# Nanobody variants against Archease

The target is Archease from *Phaeodactylibacter* sp.

Target sequence: MYTIEHLSHTADIRLHLRADSREELFQAGFEAMNQIIRPGACQKPCPCVINQSIELNSVDNTTLLIDFLSDVLTLAHEHKAVFCELIFQEMGSNHLRASIGGRPANGFEEDIKAVTYHEADVQQNADGHWETLLIFDI

Starting nanobody, numbered sequentially along the chain: EVQLVESGGGLVQAGGSLRLSCAASGFTVSLYLMGWYRQAPGKQRVVVASIWVSGSTFYPDSVKGRFTISRDNAKNTVYLQMNSLKPEDTAVYYCAKAAFGSGGLLHWGQGTQVTVSS

Folding the sequences together gives this model.
Amino acid sequence: MYTIEHLSHTADIRLHLRADSREELFQAGFEAMNQIIRPGACQKPCPCVINQSIELNSVDNTTLLIDFLSDVLTLAHEHKAVFCELIFQEMGSNHLRASIGGRPANGFEEDIKAVTYHEADVQQNADGHWETLLIFDI
Amino acid sequence: EVQLVESGGGLVQAGGSLRLSCAASGFTVSLYLMGWYRQAPGKQRVVVASIWVSGSTFYPDSVKGRFTISRDNAKNTVYLQMNSLKPEDTAVYYCAKAAFGSGGLLHWGQGTQVTVSS
């Protein structure tokens, strides 16, 4: 289980993500970004026919999350797509491999320019939950 | 309401086979990326098979050639055929729907225990 909390700010989109596991934290970021790009599109009962793979190596959980979301954002722009499906094929402390499924998006509701490292800090808290802030430039 | 019910687990000797079933309701399995995961005691839940809408499949190296995911769209059911089982395959196996909606990407059942004795 995870939660996505939208925080108010003037010039970007700011989220607080909280999840029961590290994989679910990454899922929350994926879902949040694609819901911002095209709200409601992933709730429609349509098949996702745009299939893509992502493989990454990174130095820590924060960089891994930001690089993952940045790759998804790049693929969304390249394919004119919103991504609604995600399976992590491999997920280690410094490495991931993911399969994502998307569908055509006739334009984007919000044009996210970048997934930033600003204030991102993936941490597992004393209660065992995973949290981070996540900031998108628009 | 999305529900996934796994069955077909049990105790099997090394080298044996099992077929797991995942009966789905509340959605049509052929429209989504579906997966089988497993979780051994003290370990993270990991994917062992996935099937795309197209019918294309993926398997990690640890099970490739031994496990086969399939689906029966008329029964709205996903299967995992497990052959040449090893003691390290001992785990709780979960079926998952990979598309998100309210409450998260993956919907899970209760799981089915597979125990491989040597």

All structures and binding effects described here come from computation, not from measurement.

## CDR3 near the target's Cys42 and Cys84

Trial 1 makes the edit Phe100Tyr in the nanobody's CDR3, and predicted affinity falls. Phe100 rests against the target's Phe30, Glu31, Cys42 and Cys84, and its backbone hydrogen-bonds to that of Cys84. The tyrosine variant cannot be placed reliably, so its contacts are unknown. The added hydroxyl may be costly to bury in this partly nonpolar site. The starting design is kept.

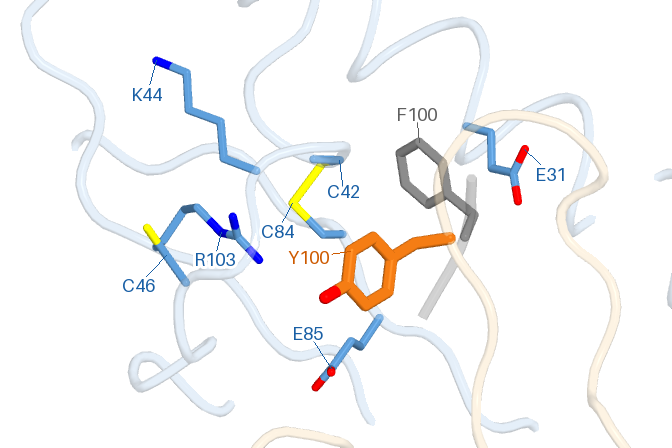
Phe100Tyr, with the old side chain in gray, the new one in orange, and target residues including Glu31, Cys42 and Cys84 in blue. Throughout, dashed lines are the polar contacts of just the one model drawn; a bond that most other predictions lack is treated as absent in the text.

Trial 2 tests Ala99Tyr, which leaves predicted affinity about the same. Alanine touches the target's Glu85. Tyrosine also reaches Cys42, Cys48 and Cys84, and hydrogen-bonds to the target's Arg103 and the backbone of Cys42 and Lys44. Elsewhere, the binder's Phe58 loses contact with the target's Arg97. The extra contacts bring no net benefit, and the edit is not carried forward.

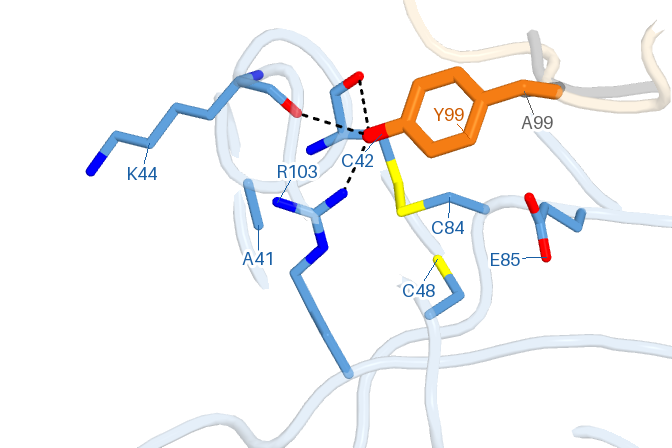
Ala99Tyr among the target's Cys42, Lys44, Cys48, Glu85 and Arg103.

## CDR1 and CDR2 at the target's loop and strands

Trial 3 combines Leu31Phe in CDR1 with Phe58Asp in CDR2, and the variant is predicted to bind far better. Leu31 lies against the target's loop residue Pro47. Phenylalanine keeps that contact, adds Cys46 and forms a backbone-to-backbone hydrogen bond with Cys48. At position 58, the ring lies on the target's Gln89 and Arg97, whereas aspartate stays against Gln89 and makes a salt bridge with the positively charged arginine. The binder's Tyr32 also gains contact with the target's Glu85.

Both edits make chemical sense, but this trial cannot divide the credit. The pair is carried forward as the best design so far.

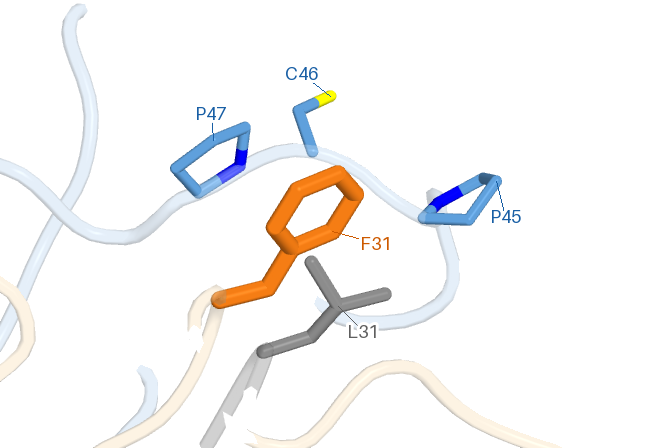
Leu31Phe beside the target's Pro45, Cys46 and Pro47.

With Ser50Asp in CDR2, trial 4 sees predicted affinity fall sharply. Serine hydrogen-bonds to the target's Gln89, while the aspartate variant has no dependable modelled position. A likely reason is that a larger, charged group fits poorly beside the target's nonpolar Ile87. Ser50 stays.

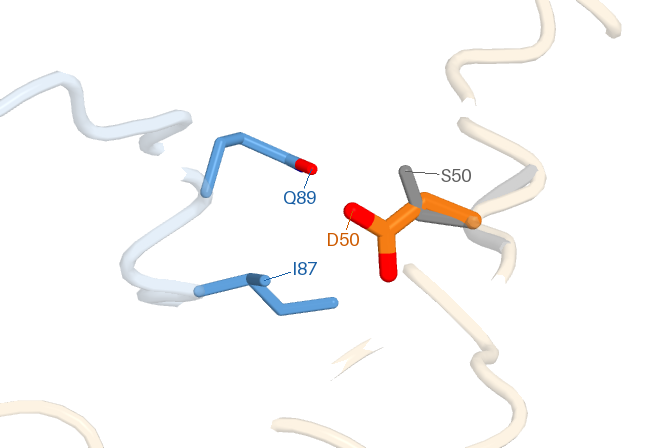
Ser50Asp laid onto the earlier design's pose, near the target's Ile87 and Gln89.

## The loops around the target's Glu85

Trial 5 introduces Ala99Gly in CDR3, and predicted affinity rises. Alanine sits against the target's Glu85, while glycine only grazes Cys84 and Glu85. Other contacts rearrange: the binder's Val53 meets the target's Cys48, its Leu105 meets Gln27, and its Ala98 moves from Ile87 to Glu85. The binder's Tyr32 draws away from Glu85, and its Phe100 loses the backbone hydrogen bond to Cys84. Glycine's backbone freedom may let CDR3 settle more favorably overall. This variant becomes the best design so far.

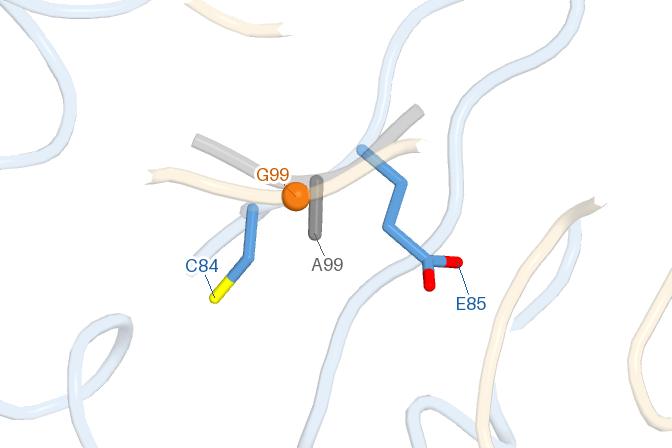
Ala99Gly next to the target's Cys84 and Glu85.

In trial 6, Gly99Val underperforms in silico. Valine only brushes the target's Gln27, Glu31 and Cys84. The binder's Phe100 gains contact with the target's Asn34, and the backbone of its Gly101 hydrogen-bonds to Glu31, but its Leu105 leaves the target's Phe30 and Leu86. The branched side chain may shift the loop at the expense of that nonpolar packing. Glycine is retained.

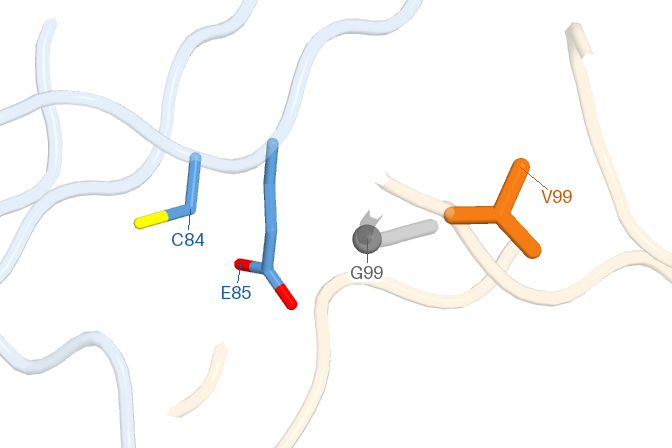
Gly99Val with the target's Cys84 and Glu85.

Trial 7 pairs Leu33Tyr in CDR1 with Val53Trp in CDR2, and the result is predicted to bind far worse. Leu33 lies against the target's Glu85, Ile87 and Ser99, with a backbone hydrogen bond to Glu85, and Val53 touches the target's Cys48. No trustworthy complex emerges for the variant. Crowding by the larger rings is plausible, though either edit or both could be responsible. Neither is kept.

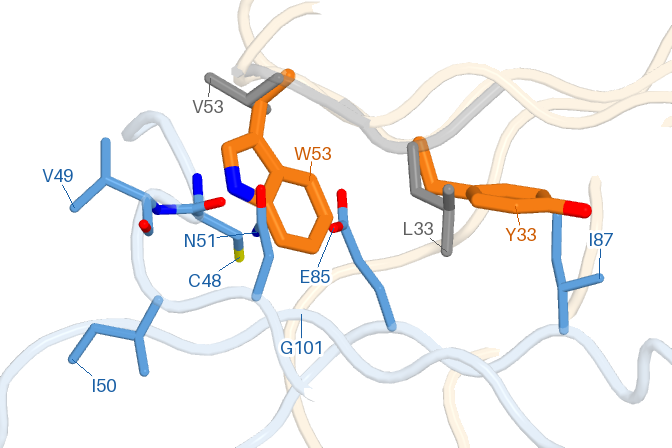
Leu33Tyr and Val53Trp laid onto the earlier design's pose, near the target's Cys48, Val49, Asn51, Glu85 and Ile87.

Trial 8 makes the CDR1 edit Tyr32Trp, and predicted affinity falls. Tyrosine skims the target's Pro45 and Glu85. Tryptophan presses more closely on Glu85, but the binder's Leu33 and Val53 lose their contacts with the target's Ser99 and Cys48, respectively. The larger ring seems to gain its contact by unsettling others, and the edit is dropped.

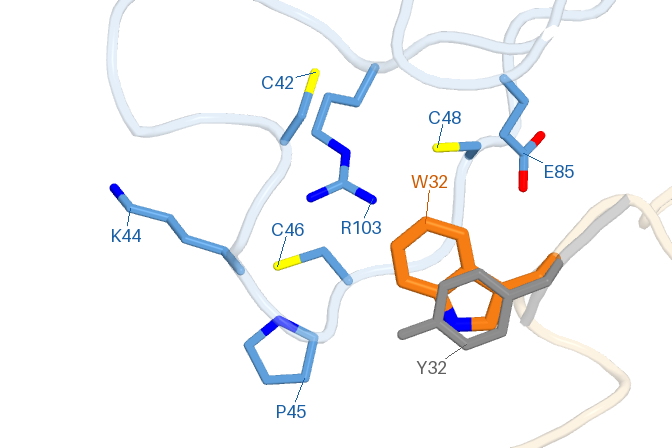
Tyr32Trp among the target's Pro45, Cys46, Cys48, Glu85 and Arg103.

Gly99Asn, in trial 9, underperforms the best design so far by a wide margin in silico. Asparagine makes only marginal contact with the target's Cys42 and Cys84, much as glycine does with Cys84 and Glu85. These contacts do not explain so large a loss, although an amide without hydrogen-bond partners could contribute. Gly99 remains.

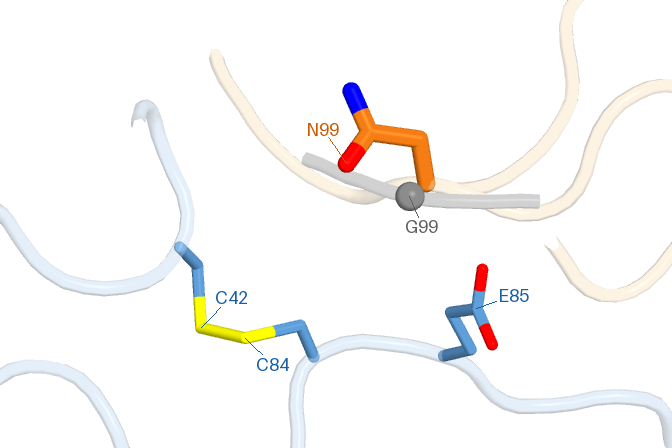
Gly99Asn near the target's Cys42, Cys84 and Glu85.

## CDR1 and CDR2 at the target's Pro47 and Asn51

Trial 10 tests Phe31Met, and predicted affinity is essentially unchanged. Phenylalanine covers the target's Pro47 and has a backbone hydrogen bond to Cys48. Flexible methionine spreads across Pro45, Cys46 and Pro47 without that bond, and the binder's Leu33 loses the target's Ser99. Broader nonpolar contact may offset those losses. Phe31 is kept.

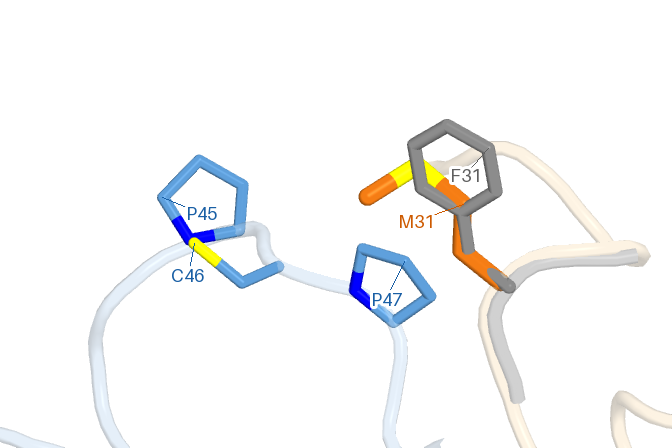
Phe31Met alongside the target's Pro45, Cys46 and Pro47.

Trial 11 makes the CDR2 edit Trp52Asn, and the variant is predicted to bind better. Tryptophan contacts the target's Asn51 and Ser99, whereas asparagine contacts only Asn51. No new interaction accounts for the gain, but a compact polar side chain may suit this polar patch better than a bulky indole. This is now the best design so far.

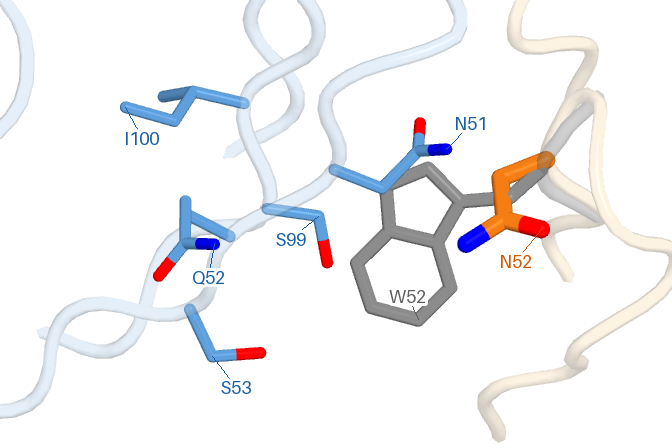
Trp52Asn by the target's Asn51, Gln52, Ser53, Ser99 and Ile100.

In trial 12, Phe31Tyr performs about equally in silico. Both rings lie on the target's Pro47, and both residues make the backbone hydrogen bond to Cys48. The hydroxyl appears to be tolerated without adding anything, so phenylalanine stays.

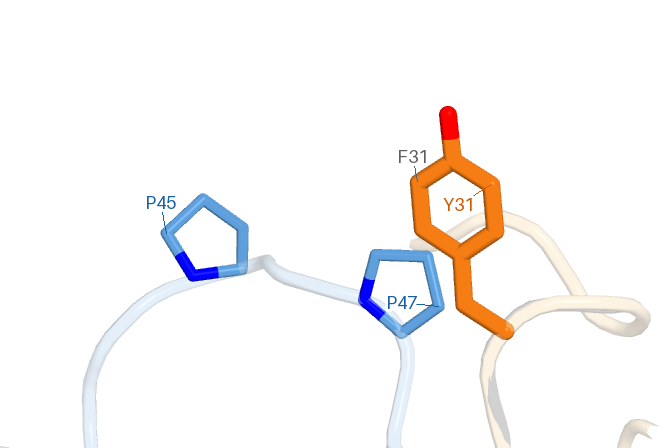
Phe31Tyr beside the target's Pro45 and Pro47.

Trial 13 joins Phe31Leu with Gly99Leu, and predicted affinity falls. Leu31 keeps the target's Pro47 but loses the hydrogen bond to Cys48. Leu99 lies more closely on the target's Cys84 and Glu85 than glycine does. The binder's Phe100 regains its backbone bond to Cys84, and its Ala98 returns from Glu85 to Ile87.

Meanwhile, the binder's Val53 and Leu105 lose the target's Cys48 and Phe30, respectively, and its Asp61 approaches the target's like-charged Glu90. The result agrees with the earlier trials at both positions, but cannot be assigned to either edit alone. Both are discarded.

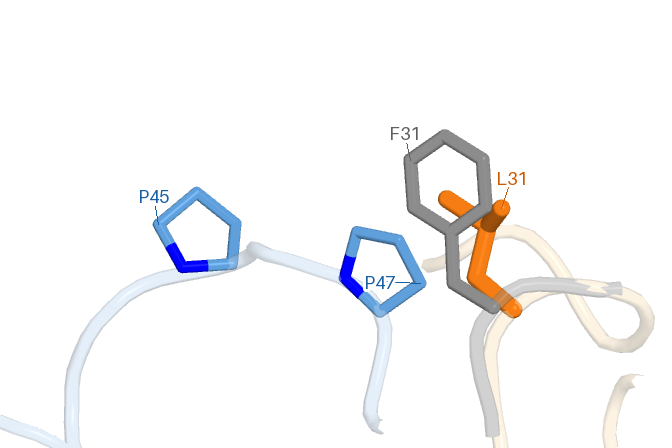
Phe31Leu next to the target's Pro45 and Pro47.

## Along the target's strand from Cys84 to Gln89

Ser50Tyr, the edit in trial 14, gives a variant predicted to bind far worse. Serine hydrogen-bonds to the target's Gln89. Tyrosine lies across Ile87, Gln89 and Ser99 and hydrogen-bonds to Gln89 and Ser99, while the binder's Asp58 loses contact with Gln89. The richer contacts give little warning of the loss. Taken with Ser50Asp, the result suggests that this site has room only for a small side chain. Serine is retained.

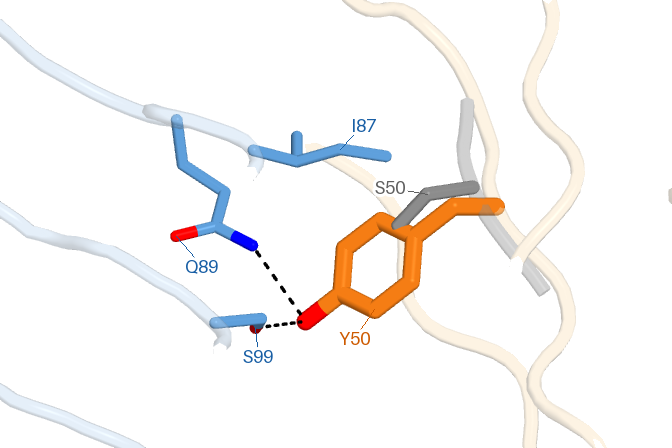
Ser50Tyr with the target's Ile87, Gln89 and Ser99.

Trial 15 applies Gly99Val to the design that now carries Asn52, and predicted affinity falls. Where glycine grazes the target's Cys84 and Glu85, valine again brushes Gln27, Glu31 and Cys84. The binder's Val53 gains the target's Val49, its Gly101 backbone bonds to Glu31, and its Phe100 gains Asn34. However, Phe100 and Leu105 both leave the target's Phe30, and the binder's framework Val47 leaves Ile87. As in trial 6, lost nonpolar packing is a plausible cause, and glycine stays.

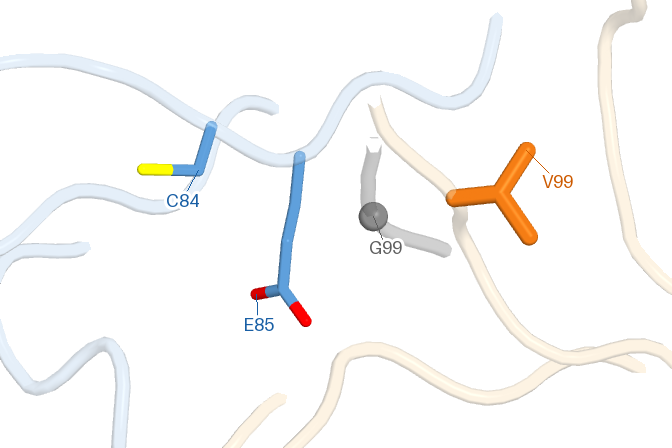
Gly99Val beside the target's Cys84 and Glu85.

## The interface as a whole

The best design overall comes from trial 11 and carries Leu31Phe, Trp52Asn, Phe58Asp and Ala99Gly. It is predicted to bind far better than the start, and its interface is modelled with confidence.

Final nanobody: EVQLVESGGGLVQAGGSLRLSCAASGFTVSFYLMGWYRQAPGKQRVVVASINVSGSTDYPDSVKGRFTISRDNAKNTVYLQMNSLKPEDTAVYYCAKAGFGSGGLLHWGQGTQVTVSS

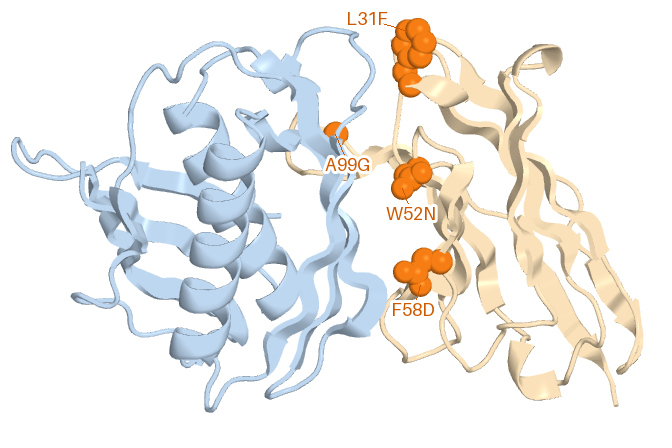
The final complex, with the target in pale blue, the binder in pale orange and the side chains that differ from the start as orange spheres.

The predictions favor nonpolar side chains at binder positions 100 and 105, where phenylalanine and leucine meet the target's helix around Phe30, and at Leu33 and Val47, which cover the target's Ile87. Over the target's Pro47, position 31 does about equally well with phenylalanine, tyrosine or methionine.

In CDR2 they favor compact polar residues: serine at 50 to bond with the target's Gln89, asparagine at 52 beside its Asn51, and aspartate at 58 opposite its Arg97, although the aspartate is never tested alone. Position 99 does best as glycine, probably for flexibility more than size, since tyrosine and alanine perform alike there.

The predictions argue against aspartate or tyrosine at 50, valine or asparagine at 99, tyrosine at 100, tryptophan at 32, and Leu33Tyr combined with Val53Trp. Larger side chains often add local contacts on this target without raising predicted affinity, so weigh each edit against the contacts it costs elsewhere.